The target, a methylated-DNA--[protein]-cysteine S-methyltransferase from Planctomycetales, or possibly one domain of it: MRQLELQQAVDDYFVTGILDWDLDRLDWQGISPFHRQVLLSCAKIPPGDTQTYGKLAATVGSPLAARAVGGAMANNRWPLVIPCHRVVGSNGKLTGYSGEGGVQTKRKLLDMERKLCKST

The starting minibinder, 88 residues long: SEEEKEKEIEEMMEELMEVQRKLAKIFFEFYEMGKIHSPEAREIKRIYKKIKVFLKKMRKALETGRLEDFEEEYRKLMEEAEELLKKL

This is the structural model for those sequences.
């Protein structure tokens, strides 16, 4: 049932642009406190919005740690649930994505979210 | 028995979730074609949401232990979904 419930949340995402999942249900075993903090903060970025690596680092209280934030994004075990595709380079360029298809997948996911979550 | 009724409800829920998975995949194909506002895509979304509401009802029944008979509602919803899938 739990695996089916997660698949349901992913299916909801592709219909609505919204993935709603209780992050406490994820298996955080073996993930450093810093990586967990970064991933949880990443999860707060709304669909269709982006945040830079540096700004995310500042948000978690480590403003000089943009490279380490990139490491946390690269080790994200739950793409889509933790929306690392919403984290972008400082110039707005889509760089670094550990999910299948790389930068092209990142662009597609952002585009889809903007089209599905637009109210007008 | 209550265990048997709970198992029947869970099996119905699993079947409905598989239908939702098929609908979500097809909806994404419509998105890729630029057709998320087409009548077909809107019908997929409508039935997807209808299944979601019914799944919430069934989950609440399992949580509270008030095990209703969902078979007729399940069969009507599955039939509606199957008819849509045939047209797609």
């Amino acid at each position: 049932m739990r695996q089916l419930e997660l698949q349901q949340a992913v299916d909801d995402y592709f219909v609505t642009g919204i993935l709603d999942w209780d992050l406490d249900r994820l298996d955080w075993q073996g993930i450093s406190p810093f990586h967990r903090q970064v991933l949880l903060s990443c999860a707060k970025i709304p669909p269709g919005d982006t945040q830079t690596y540096g700004k995310l680092a500042a948000t978690v209280g480590s403003p000089l740690a943009a490279r380490a934030v990139g490491g946390a994004m690269a080790n994200n075990r739950w793409p889509l649930v933790i929306p690392c595709h919403r984290v972008v380079g400082s110039n707005g360029k889509l760089t670094g994505y550990s999910g299948e298809g790389g930068v092209q997948t990142k662009r597609k996911l952002l585009d889809m979210e903007r089209k599905l979550c637009k109210s007008t | 028995s209550e265990e048997e009724k709970e198992k029947e409800i869970e099996e119905m829920m699993e079947e409905l979730m598989e239908v939702q998975r098929k609908l979500a995949k097809i909806f994404f194909e419509f998105y890729e074609m630029g057709k998320i506002h087409s009548p077909e895509a809107r019908e997929i979304k409508r039935i997807y949401k209808k299944i979601k509401v019914f799944l919430k009802k069934m989950r609440k029944a399992l949580e509270t232990g008030r095990l209703e008979d969902f078979e007729e509602e399940y069969r009507k919803l599955m039939e509606e979904a199957e008819e849509l899938l045939k047209k797609l």

The site is mostly helical and joins two stretches of the target. One runs from Leu4 to Val15, with polar Gln7, Gln8, Asp11 and Asp12 beside hydrophobic Phe14. The other includes Lys108, Asp111, Met112, Lys115 and Leu116. The binder faces them with its first two helices.

All structures and outcomes here are computed predictions, with nothing measured. Each design changes the parent sequence, the best binder so far, and its changes carry forward only if it scores above that parent.

## Design 1: Arg21His/Tyr31Lys

Problem: In binder helix 1, Arg21 rests against target Gln7 and Asp11, while Tyr31 hydrogen-bonds to target Asp111 and the Met112 backbone. Can histidine and lysine stand in?

Solution: The design scores far below the parent, with no reliable binding pose. Losing the tyrosine's ring and hydroxyl may be costly, but neither change is isolated.

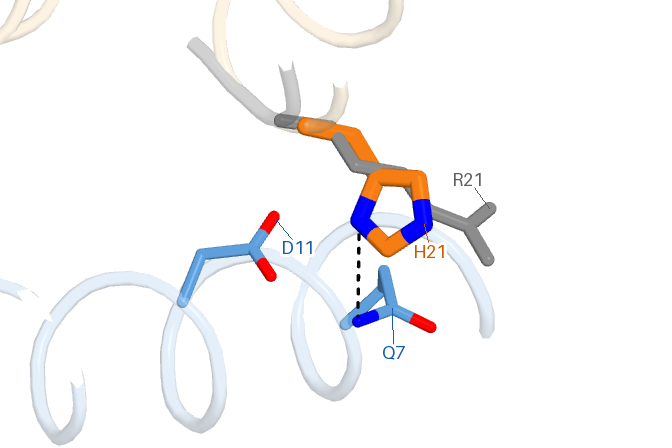
Arg21His beside target Gln7 and Asp11, with the old side chain gray, the new one orange and target residues blue. Dashes in these pictures mark polar contacts in a single prediction; the text follows the consensus of the predictions, so the two can differ.

## Design 2: Met17Leu/Tyr48His

Problem: Binder Met17 touches target Leu4. Tyr48, in binder helix 2, lies across target Asp11, Asp12 and Val15, hydrogen-bonding to Asp12. What do these replacements do?

Solution: They make a poorer predicted binder whose placement is uncertain. Histidine may be too short to reproduce the tyrosine's bonds, though Met17Leu could contribute.

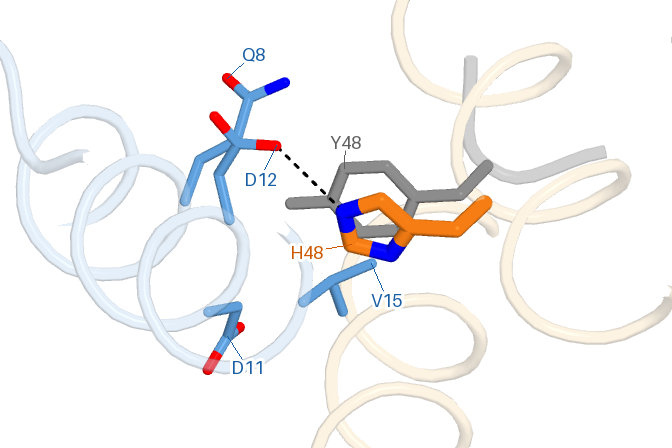
Tyr48His with target Gln8, Asp11, Asp12 and Val15.

## Design 3: Gln20Asp/Arg21Lys

Problem: Binder Gln20 hydrogen-bonds to target Gln8, next to where Arg21 meets target Gln7 and Asp11. How does a shorter pair fare?

Solution: It is far inferior by the score, and no dependable complex emerges. One possible cause is the new negative charge near target Asp11 and Asp12.

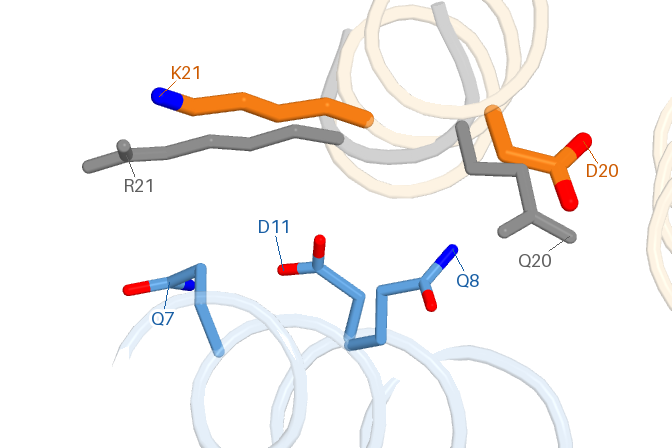
Gln20Asp/Arg21Lys with target Gln7, Gln8 and Asp11.

## Design 4: Gln20Thr/Glu32Trp

Problem: Along binder helix 1, Gln20 bonds to target Gln8 and Glu32 forms a salt bridge with target Lys108. Will threonine and tryptophan suit these partners?

Solution: The pair scores far below the parent, without a clear pose. Threonine probably lacks glutamine's reach, and tryptophan cannot form a salt bridge, so either could be responsible.

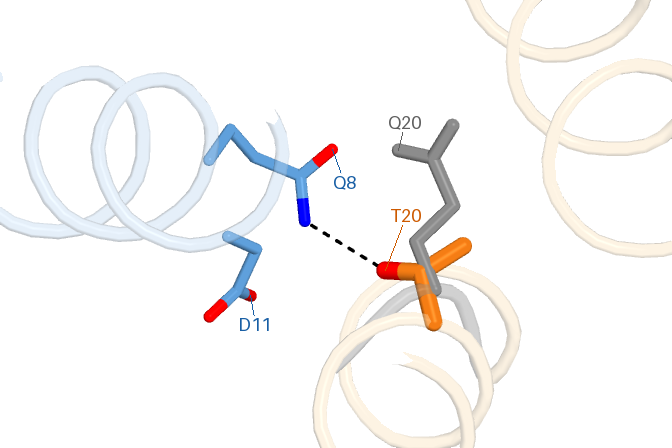
Gln20Thr with target Gln8 and Asp11.

## Design 5: Tyr48Phe

Problem: Binder Tyr48 hydrogen-bonds to both the side chain and backbone of target Asp12. What happens when only its hydroxyl is removed?

Solution: The result is a poorer predicted binder that cannot be placed reliably. Since the ring remains, the hydroxyl's bonds appear to help anchor helix 2.

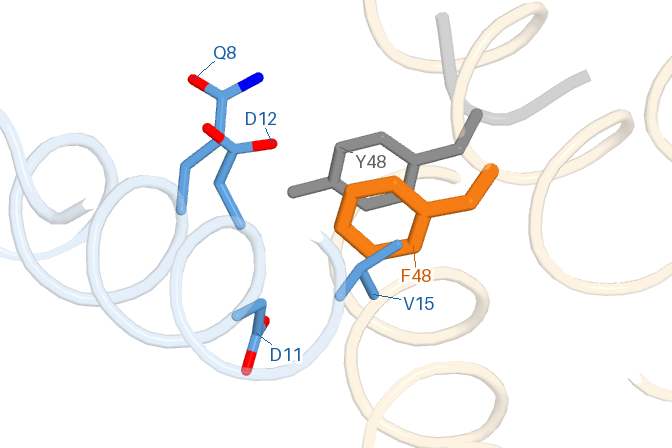
Tyr48Phe with target Gln8, Asp11, Asp12 and Val15.

## Design 6: Phe27Tyr/Lys87Glu

Problem: Binder Phe27 sits against target Val15 and Leu116, while Lys87 in helix 3 has no lasting target contact. Do an added hydroxyl and a reversed charge matter?

Solution: The design scores about level with the parent, which stays. Tyr27 keeps target Val15 but loses Leu116, and binder Tyr31 loses its bond to target Asp111. These losses do not explain the level result.

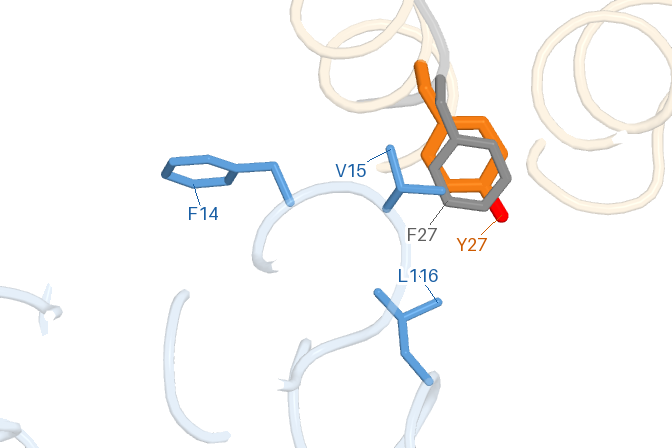
Phe27Tyr with target Phe14, Val15 and Leu116.

## Design 7: Phe27Asn/Leu55Val

Problem: Binder Phe27 covers target Val15 and Leu116, and Leu55 in helix 2 grazes target Gln8. What if both shrink?

Solution: This design is inferior by the score. Asn27 hydrogen-bonds to the backbone of target Phe14, Val55 still grazes Gln8, and binder Tyr31 gains packing against target Asp111 and Lys115. The gains may not repay the lost hydrophobic cover.

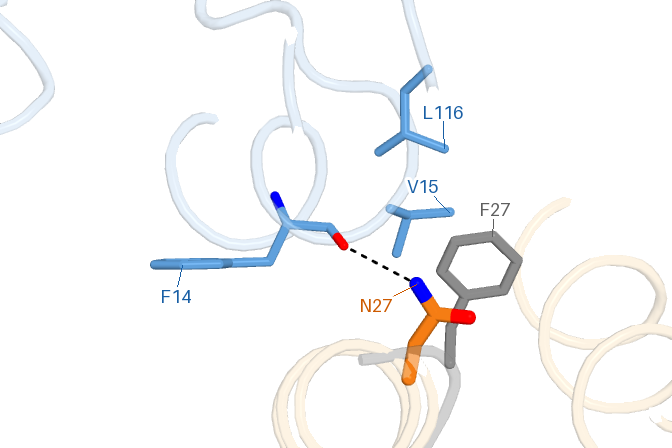
Phe27Asn with target Phe14, Val15 and Leu116.

## Design 8: Met17His/Lys45Leu

Problem: Binder Met17 leans on target Leu4, and Lys45 in helix 2 on target Val15. Can histidine and leucine take over?

Solution: The design is a much poorer predicted binder, with an unresolved pose. Polar histidine may suit Leu4 badly, or removing a positive charge may hurt near this acidic surface.

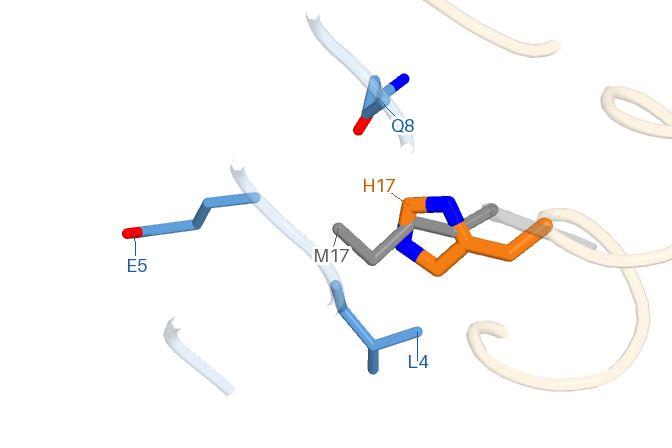
Met17His with target Leu4, Glu5 and Gln8.

## Design 9: Tyr31Trp/Arg59Leu

Problem: Binder Tyr31 engages target Asp111 and Met112, while Arg59 in helix 2 makes a salt bridge with target Glu5. How do more hydrophobic residues fare?

Solution: They score far below the parent and yield no trustworthy pose. Both remove polar groups that have partners on the target, a plausible cause.

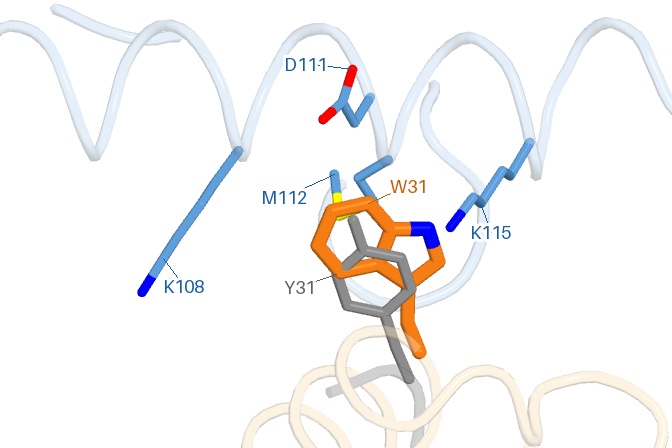
Tyr31Trp with target Lys108, Asp111, Met112 and Lys115.

## Design 10: Phe28Trp

Problem: Phe28, in binder helix 1, nestles against target Phe14 and Met112. What does a larger ring do here?

Solution: It scores above the parent, and this design becomes the parent sequence. Trp28 keeps the same partners, so its broader ring probably covers this hydrophobic patch more fully.

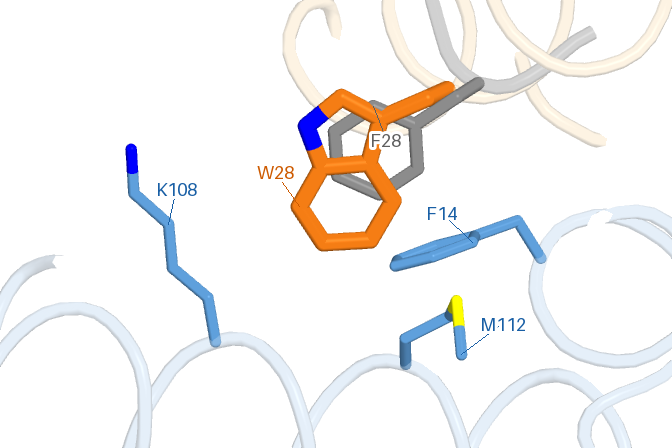
Phe28Trp with target Phe14, Lys108 and Met112.

## Design 11: Arg21His/Ile36Leu

Problem: Binder Arg21 lies against target Gln7 and Asp11. Ile36, in the loop after helix 1, only brushes target Leu116. What comes of changing both?

Solution: This is a better predicted binder, and both changes carry forward. His21 retains the packing and adds a hydrogen bond to Asp11, while Leu36 settles against Leu116. Either may help, and the result points to Tyr31Lys as the likelier trouble in Design 1.

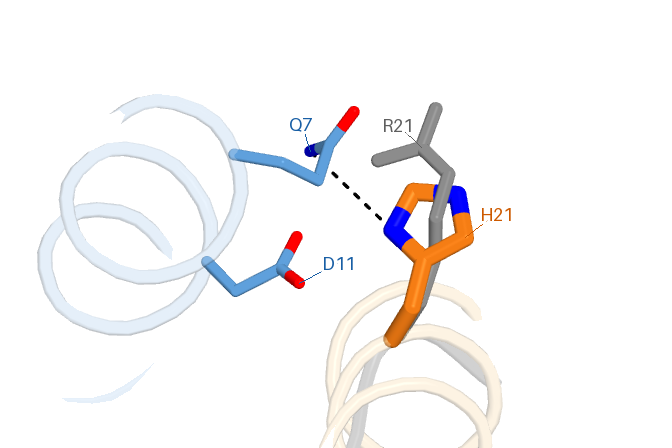
Arg21His with target Gln7 and Asp11.

## Design 12: Tyr31Trp

Problem: Binder Tyr31 now hydrogen-bonds to target Asp111 and the Lys108 backbone, and also touches Met112. How does tryptophan do as the only change?

Solution: It is far inferior by the score. Trp31 contacts target Asp111, Met112 and Lys115 but makes neither hydrogen bond, suggesting that bulk cannot replace the hydroxyl.

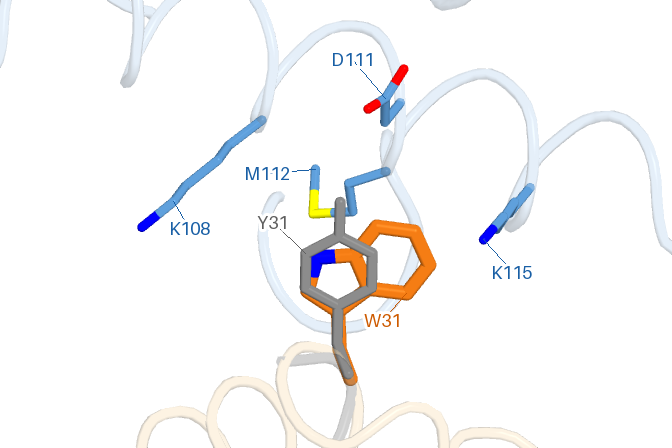
Tyr31Trp with target Lys108, Asp111, Met112 and Lys115.

## Design 13: His21Arg/Tyr48Leu

Problem: Binder His21 bonds to target Asp11, and Tyr48 to target Asp12. What if arginine returns and leucine replaces the tyrosine?

Solution: The design scores far below the parent, and its position on the target is unclear. Arginine is compatible with earlier parents, so suspicion falls mainly on losing Tyr48, though the reversal may add to the cost.

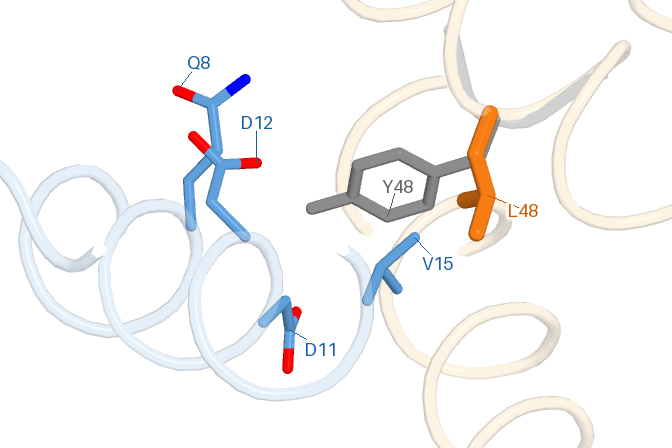
Tyr48Leu, laid onto the earlier design's pose, with target Gln8, Asp11, Asp12 and Val15.

## Design 14: Phe27His/His37Phe

Problem: Binder Phe27 touches target Val15 and Leu116, while His37 in the binder's loop has no stable target partner. What if they trade side chains?

Solution: The swap is superior by the score and becomes the parent sequence. His27 keeps Val15 and hydrogen-bonds to the backbone of target Phe14, while Phe37 meets target Lys115. Binder Trp28 and Tyr31 gain packing against target Leu109 and Lys108, respectively. Unlike asparagine, histidine combines the bond with packing, which may help, but Phe37 could equally account for the gain.

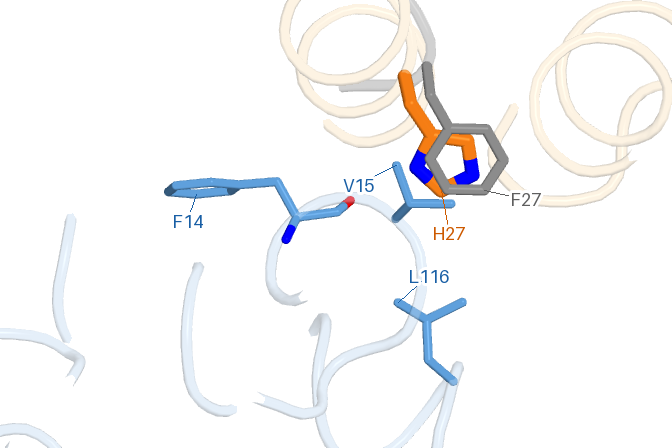
Phe27His with target Phe14, Val15 and Leu116.

## Design 15: Tyr31Ile/Glu32Arg

Problem: Binder Tyr31 contacts target Lys108, Asp111 and Met112, and Glu32 pairs with that same lysine. What follows from a branched side chain and a charge reversal?

Solution: A much poorer predicted binder results, in a different pose. Ile31 meets target Val10, Pro79 and Leu80, and Arg32 bonds to the backbone of target Arg77. Lost tyrosine bonds and repulsion from Lys108 may disfavor the original arrangement.

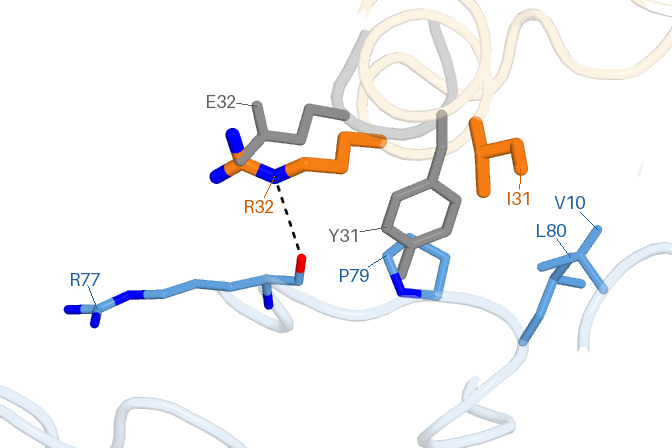
Tyr31Ile/Glu32Arg, with the old binder laid onto the new pose, beside target Val10, Arg77, Pro79 and Leu80.

## Design 16: Phe54Leu

Problem: Phe54, in binder helix 2, makes no consistent target contact. Does replacing its ring matter?

Solution: The design roughly ties with the parent and is not kept. Leu54 also stays off the target, and presumably serves the binder's fold about as well.

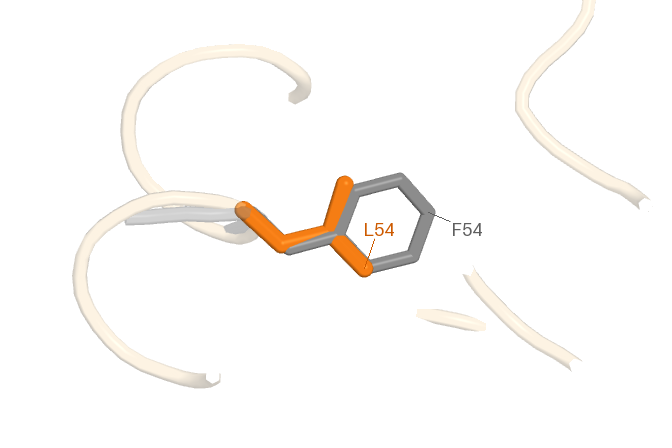
Phe54Leu, with no target residue near enough to draw.

## Design 17: Glu6His/Met78Ile

Problem: Neither Glu6 in binder helix 1 nor Met78 in helix 3 holds a target contact. What is the effect of replacing them?

Solution: The score is essentially unchanged, and the parent stays. Neither new residue engages the target. Binder Glu10 picks up target Met1, apparently to little effect.

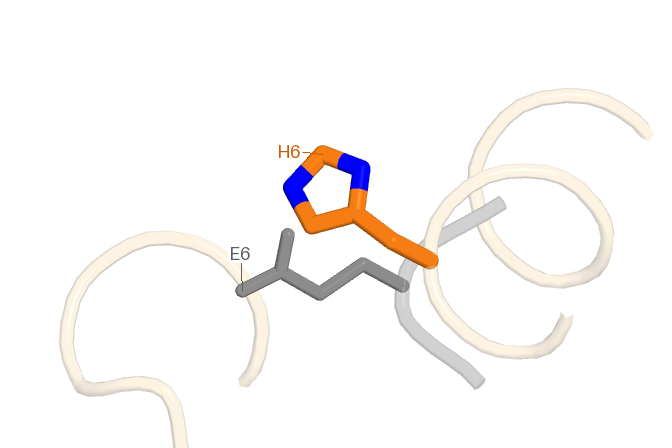
Glu6His, with no target residue near enough to draw.

## Design 18: Gln20Glu/Lys45Met

Problem: Binder Gln20 bonds to target Gln8, and Lys45 rests on target Val15. Can similar shapes with different charges serve?

Solution: The pair scores far below the parent. Glu20 only skims target Gln8 and Asp11, and Met45 hardly reaches Val15, although binder Phe37 gains target Leu116. The hydrogen bond is gone, and both changes make the binder more negative, probably a liability opposite the target's aspartates.

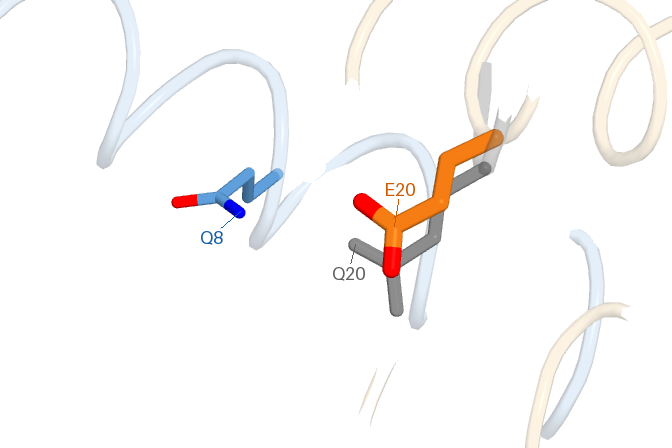
Gln20Glu with target Gln8.

## Design 19: Ala24Ser/Tyr74Lys

Problem: Binder Ala24 sits against target Asp11, while Tyr74 in helix 3 has no regular target contact. What do serine and lysine bring?

Solution: The design is a comparable predicted binder, so the parent stands. Ser24 keeps the packing and adds a hydrogen bond to Asp11, while Lys74 stays unengaged. The new bond may merely repay the cost of displacing water.

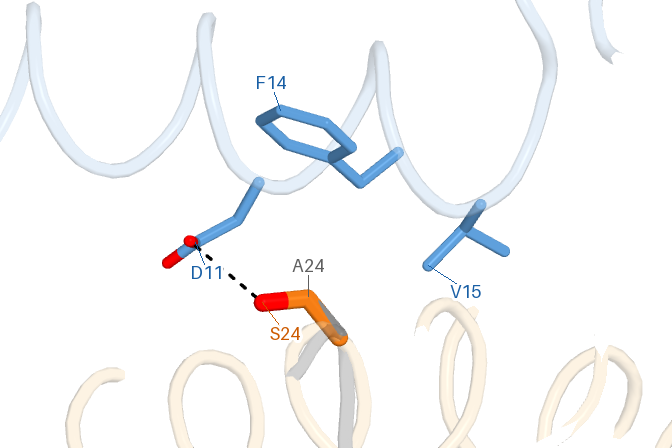
Ala24Ser with target Asp11, Phe14 and Val15.

## What this target wants

The best sequence is Design 14, which carries Arg21His/Phe27His/Phe28Trp/Ile36Leu/His37Phe, scores far above the start and has a confidently predicted interface: SEEEKEKEIEEMMEELMEVQHKLAKIHWEFYEMGKLFSPEAREIKRIYKKIKVFLKKMRKALETGRLEDFEEEYRKLMEEAEELLKKL

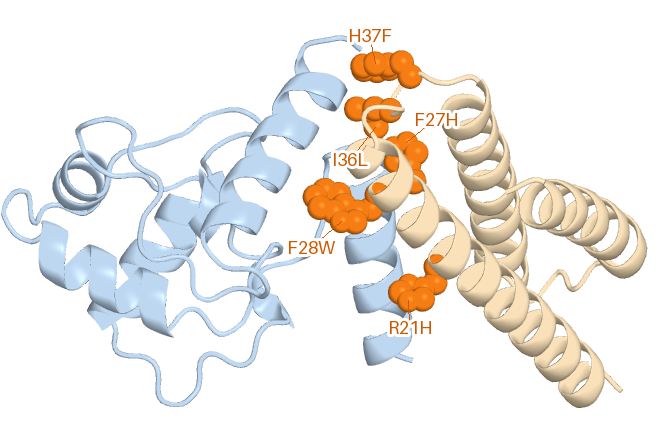
The final complex, with the target pale blue, the binder pale orange and side chains that differ from the start as orange spheres.

The predictions favor two binder tyrosines that combine packing with hydrogen bonds: Tyr31 at target Lys108, Asp111 and Met112, and Tyr48 at target Asp11, Asp12 and Val15. Every design replacing either scores below its parent, including single aromatic substitutions. At binder position 28 they favor tryptophan's broad ring over target Phe14 and Met112, the only gain traced to one change.

Around these anchors, the favored binder has histidines that both pack and hydrogen-bond, at 21 for target Asp11 and at 27 for target Phe14 and Val15. Hydrophobic loop residues at 36 and 37 cover target Lys115 and Leu116. These changes arrive in pairs, so their individual worth is unknown.

Paired changes also suggest keeping binder Met17 against target Leu4, neutral Gln20 at target Gln8, Lys45 at target Val15 and acidic Glu32 opposite target Lys108. Binder Lys52 pairs with target Asp12 but is untested. The predictions argue against making the binder more negative near target Asp11 and Asp12 or trading a bonded hydroxyl for bulk, and they show little return from changes away from the interface.